# Designing a nanobody against Halomarina CutA

The target was the divalent-cation tolerance protein CutA from Halomarina: MTHIAVEIGTPDEREAEDISMALVEERLVAGTRLTSGPSHYHWEGAVYDEEYCSITAFTLEEHFEALCEVVRDLHSDDLPGITYTDIDGTDEFLQWITDETR

The starting binder was a 124-residue nanobody: QVQLVESGGGLVQPGGSLRLSCAASGFTDSTRAMGWFRQDPGKEREFVAALYVIIGKPAYADSVKGRFTISRDNAKNTLYLQMNNPKPEDTAVYYCARGESIYKIKSAEGYDYWGQGTQVTVSS

Modelled complex:
Amino acid sequence: MTHIAVEIGTPDEREAEDISMALVEERLVAGTRLTSGPSHYHWEGAVYDEEYCSITAFTLEEHFEALCEVVRDLHSDDLPGITYTDIDGTDEFLQWITDETR
Amino acid sequence: QVQLVESGGGLVQPGGSLRLSCAASGFTDSTRAMGWFRQDPGKEREFVAALYVIIGKPAYADSVKGRFTISRDNAKNTLYLQMNNPKPEDTAVYYCARGESIYKIKSAEGYDYWGQGTQVTVSS
């Protein structure tokens, strides 16, 4: 089993909070951390400068597809940013991710 | 066991309003999704509206956005569909549904308990 950290970008804090709680209650993730700040990105030929939110969520790779379907259902953007990275960590923390998902 | 009983169906004029109710019994803390679907004879059930139970957020099919409102009275364990400005194409049997997951909340396969249905007819 592969432990992963998932990053989900959202346009505002309310949407981030909704998605975060939905994922935790579904046990698709063990826990989340929400941050917000300035963001710069390319879209349709322009560079935007906007406040943006990020959800960091800890889960197993096997839950990623279901996580994506839930996020797409709740997300307001046509192309939500959903990425993940394989992670290592302390044995107890990795075990917590395993124990608290699905 | 969860039981779902719809009521409030009937004949309504275009531009009027109708409120459907779905009384849930045998409810457990495991409910994560509640929804309304509708079906014409010979067709598959069509998504109308759903409620993300834990976060309290609604979702709607494009065809009903701005006209229909889903809500829940937690004290009465009752789900509602307020149908404002109904159109002849809204004529169908309406079903209440309940799921233990929000996965596939806009699809009938995401739900594991269904009511008997209530007929809504919008006259022309």

The site spanned two helical stretches of CutA, where acidic residues (D18, E25, E26, E69) lay among nonpolar ones (M21, A22, A66, V70, L74). The nanobody met it with CDR2 and CDR3. Residues are numbered sequentially along each chain, not by an antibody scheme. All structures and binding effects here were computed, and only experiments could confirm them.

Every mutation was in the nanobody. Each variant was built on and compared with the template, meaning the best design up to that point.

1. I54V, in CDR2, was predicted to be neutral, and the template stayed. Valine lay against the target's E25 just as isoleucine had, so the extra carbon seemed to contribute little.

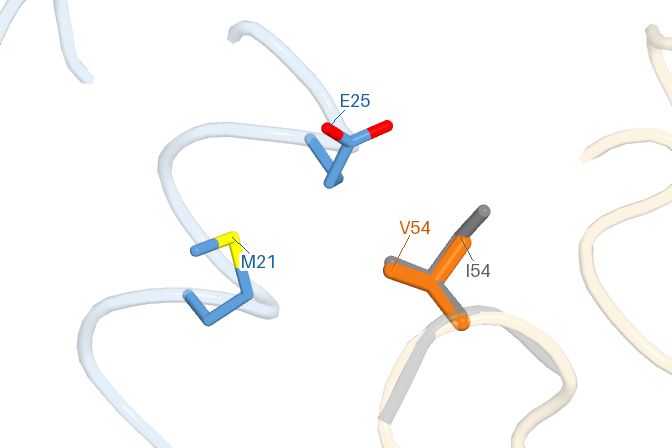
I54V near target M21 and E25, with the old side chain in gray, the new one in orange and target residues in blue. Here and below, any dashes link polar atoms that lie close in one sampled model; some don't hold up in repeat predictions, and the text doesn't count them.

2. Y103V, in CDR3, outperformed the template in silico and replaced it. Tyrosine had touched the target's A66 and E69. Valine kept only A66, while the binder's K104 now rested against E69 in addition to forming a salt bridge with it. A compact side chain may have let the loop settle more comfortably.

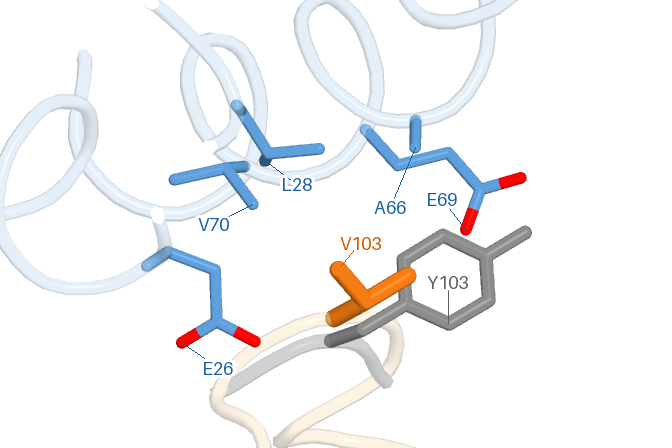
Y103V with target A66, E69 and V70.

3. D29L in CDR1, combined with Y52F and I55V in CDR2, was predicted to be strongly deleterious. No reliable binding pose emerged. In the template, D29 had made no stable contact, Y52 had leaned on the target's L74, and I55 had covered its D18, M21 and A22. Shortening I55 might have loosened that fit, but the three effects could not be separated.

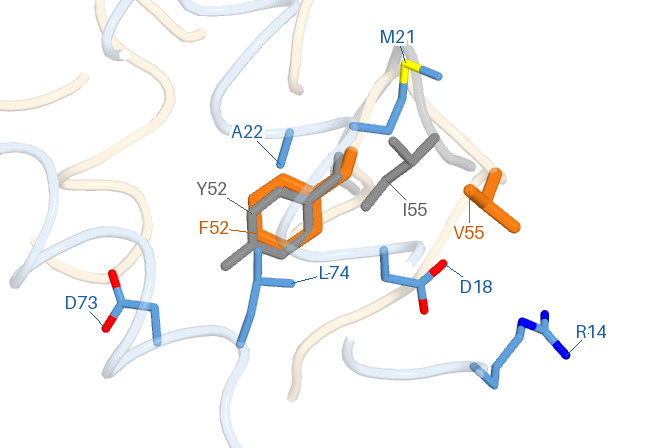
I55V and Y52F, overlaid on the template's pose, with target D18, M21, A22 and L74.

4. P58A made no appreciable difference in silico and was not kept. Neither residue at this CDR2 position held a steady contact with CutA, and the loop apparently did not need proline's rigidity.

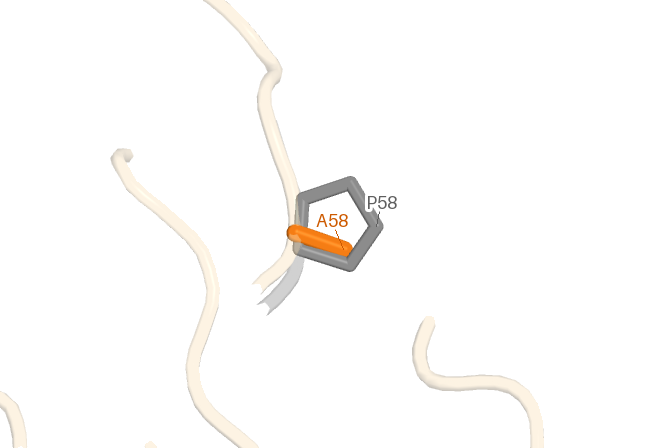
P58A, with no target residue near enough to draw.

5. Together, Y52L, V103L and I105L underperformed in silico. L52 still met the target's L74, and L103 reached E69 as well as A66, but L105 only grazed D73, where isoleucine had sat firmly. The binder's K104 traded its salt bridge and packing with E69 for a backbone hydrogen bond, and I55 lost touch with target A22. These side chains may have fitted less well, though no single mutation could be blamed.

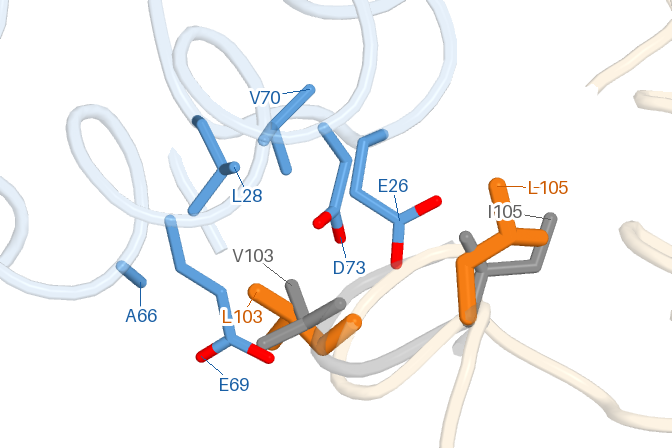
V103L and I105L with target A66, E69 and D73.

6. A large predicted loss followed R32E, I55V and E100L, with no dependable pose for the complex. R32 in CDR1 had brushed the target's E25 and E26, and E100 in CDR3 had brushed E26. Placing a glutamate at 32, near those acids, could have caused repulsion. I55V was also common to both variants that had lost their pose, which cast suspicion on it without isolating it.

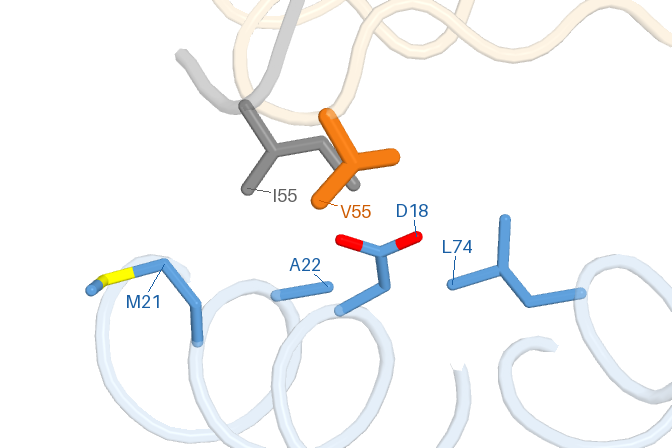
I55V with target D18, M21, A22 and L74.

7. The combination of Y52F, K57R and K104G was predicted to be beneficial and became the template. F52 stayed on the target's L74. R57 gave up lysine's salt bridge to target D18, but remained against L74 and hydrogen-bonded to its backbone, a role that suits arginine's several donors. G104 replaced the salt bridge to target E69 with a backbone hydrogen bond. The gain belonged to the set, and it suggested that these exposed charge pairs were dispensable.

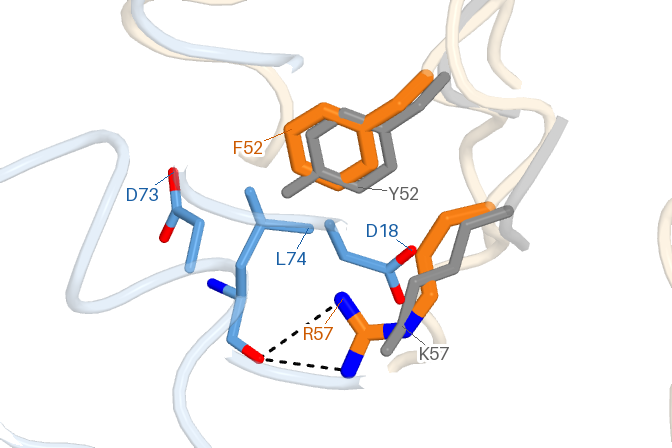
K57R and Y52F with target D18, D73 and L74.

8. I55E alone underperformed badly in silico, leaving no trustworthy pose. Isoleucine had nestled among the target's D18, M21, A22 and L74. Glutamate would have brought a charge into this largely nonpolar patch, next to the like charge of D18, which plausibly explained the collapse.

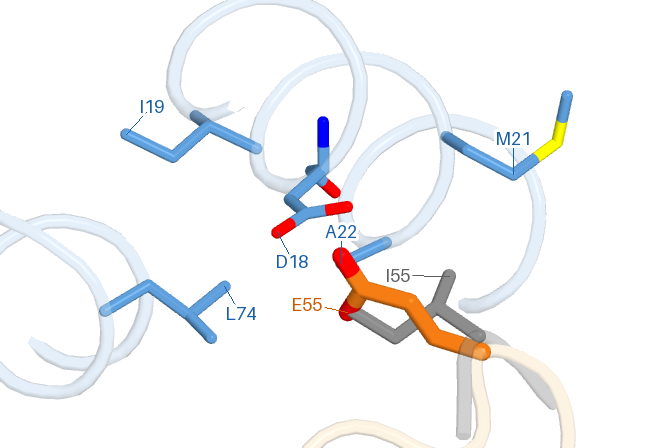
I55E, overlaid on the template's pose, with target D18, M21, A22 and L74.

9. In CDR3, S101N was predicted to be deleterious. Serine had hydrogen-bonded to the target's E26, whereas asparagine made only glancing contact. Both can donate hydrogen bonds, so the short hydroxyl side chain probably offered the better geometry.

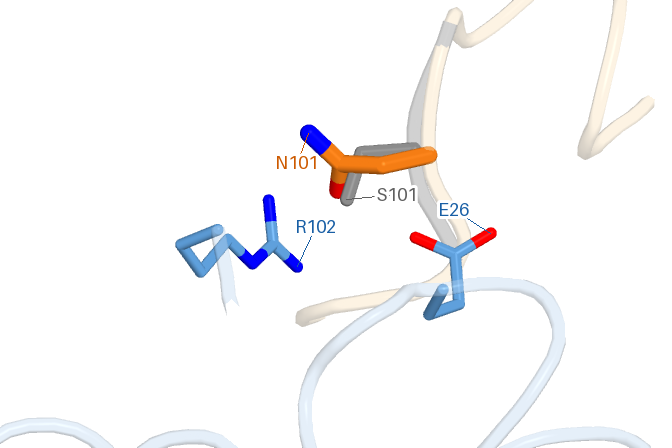
S101N with target E26 and R102.

10. F52R fell far below the template in silico. Arginine kept the contact with target L74 and added a salt bridge to D73, while the binder's R57 paired with target D18. However, the binder's I105 and K106 came away from D73, and its I102 from target A22. The new charge pairs seemed to come at the expense of CDR3's close fit.

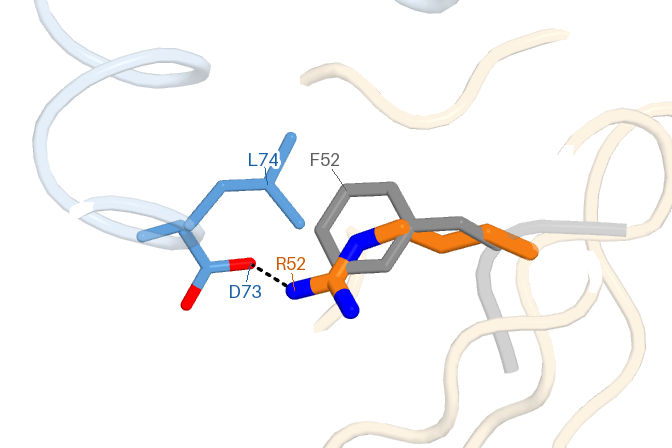
F52R with target D73 and L74.

11. F52M, R57I and K106I were jointly predicted to be highly deleterious. M52 and I106 kept their respective contacts with target L74 and D73. I57, whose side chain cannot hydrogen-bond, left L74 for D18. The binder's I55 shifted from target D18 toward E25, and V103 picked up E69. Losing arginine's hydrogen bond was one possible cause, as was removing two positive charges from beside an acidic surface.

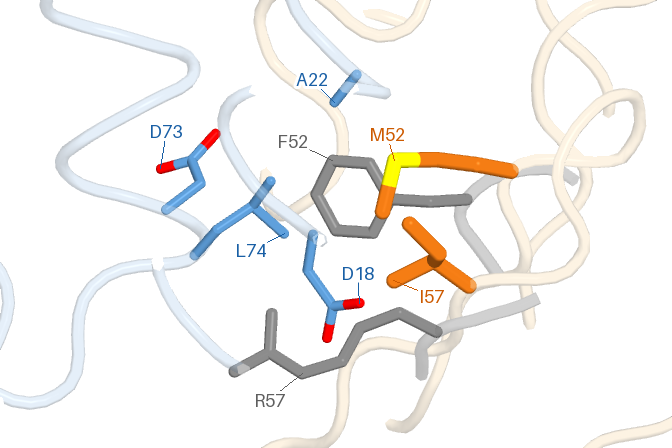
R57I and F52M with target D18, D73 and L74.

12. With I102H, predicted binding dropped sharply. Histidine preserved the backbone hydrogen bond to target E26 and the contact with A22, but no longer packed against E26 or V70. Isoleucine had bridged the two helical stretches, something a flat, polar ring apparently could not do.

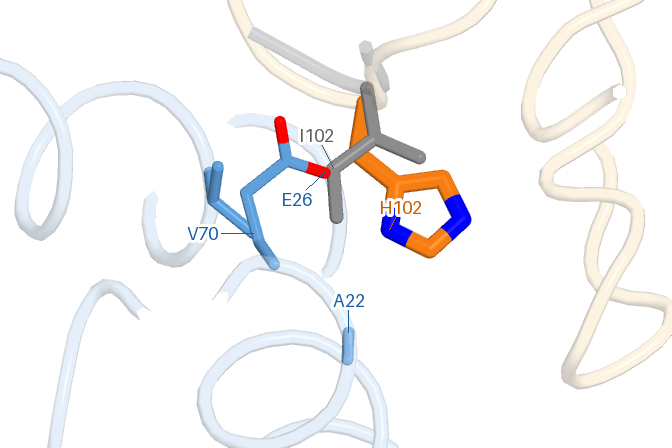
I102H with target A22, E26 and V70.

13. I54G came out about level in silico, so isoleucine remained. Glycine scarcely reached the target's E25, but the binder's R32 formed salt bridges with E25 and E26, and R57 formed one with D18. These may have compensated, although the valine result also suggested that this side chain mattered little.

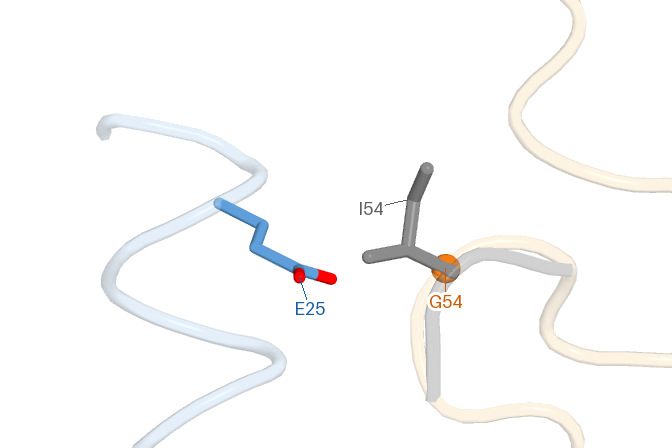
I54G with target E25.

14. I105L, now on its own, underperformed by a wide margin in silico. As in variant 5, leucine made only marginal contact with target D73. The two residues are isomers, so shape was the likely issue: isoleucine branches closer to the backbone. That one weakened contact did not fully explain so large a loss.

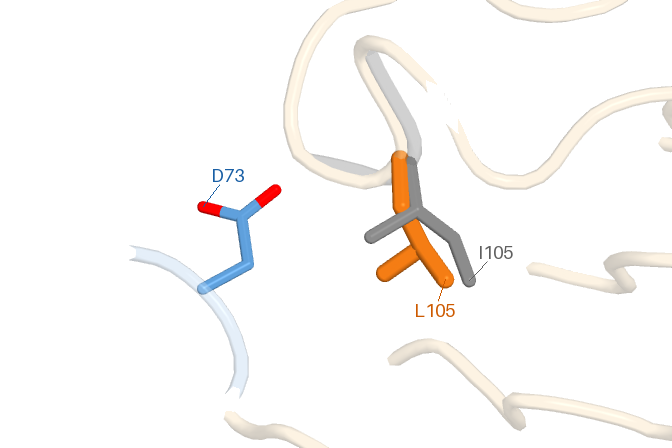
I105L with target D73.

15. The set I55Q, R57S and V103I was predicted to be severely deleterious. Q55 retained target D18 and A22 but lost the nonpolar M21 and L74, and S57 lost the hydrogen bond to L74. I103 added a contact with L28, in a target loop, and the binder's K106 gained a salt bridge to D73. The weakened CDR2 grip probably outweighed these additions, though no mutation was isolated.

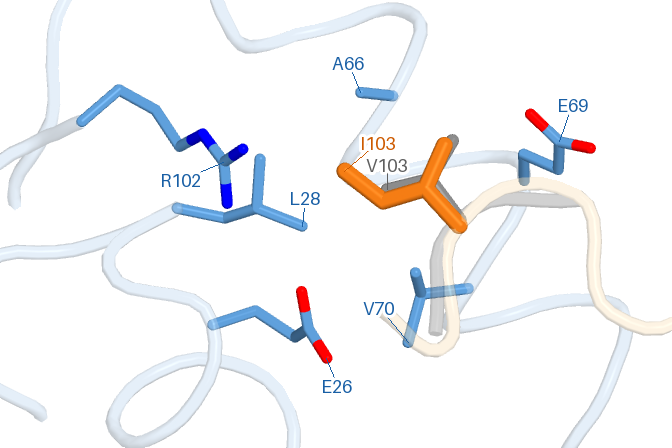
V103I with target E26, L28, A66 and V70.

16. Predicted binding was essentially unchanged by G104Y, and the template was retained. Tyrosine lay against target E69 in place of glycine's backbone hydrogen bond, and the binder's V103 gained a contact with E26. The position evidently had room for very different residues.

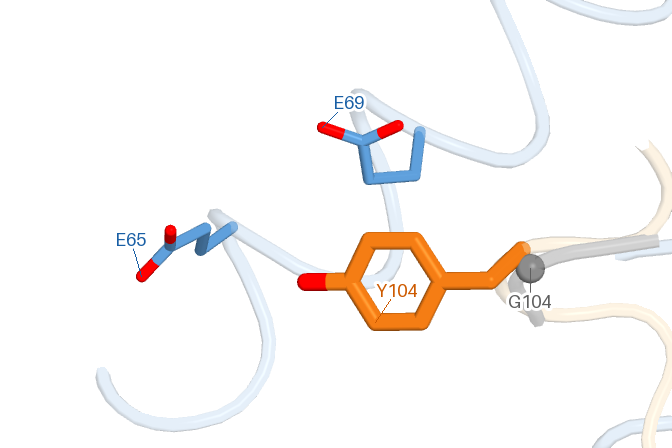
G104Y with target E65 and E69.

Variant 7 was the best design overall, carrying Y52F, K57R, Y103V and K104G. It far outperformed the starting nanobody in silico, with a confidently modelled interface.

Its sequence was: QVQLVESGGGLVQPGGSLRLSCAASGFTDSTRAMGWFRQDPGKEREFVAALFVIIGRPAYADSVKGRFTISRDNAKNTLYLQMNNPKPEDTAVYYCARGESIVGIKSAEGYDYWGQGTQVTVSS

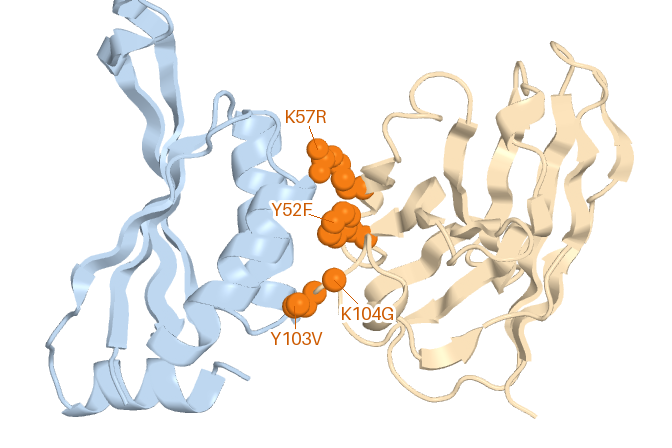
The final complex, with CutA in pale blue, the nanobody in pale orange and the side chains changed from the start as orange spheres.

Despite the acidity of this site, the predictions favor close nonpolar fit supported by well-placed hydrogen bonds. In CDR2, they favor isoleucine at 55 across target M21, A22 and L74, with an aromatic residue at 52 and arginine at 57 both meeting L74. The evidence for the last two came mostly from combined mutations.

In CDR3, they favor serine at 101 bonding to target E26, isoleucine at 102 spanning A22 and V70, a compact valine at 103 against A66, and isoleucine at 105 against D73, alongside K106. Binder positions 54, 58 and 104 appear tolerant.

The predictions argue against charged or polar replacements at binder positions 52, 55 and 102, a longer side chain at 101, and leucine at 105. They also discourage adding salt bridges to this target's acids when nonpolar packing is lost in exchange.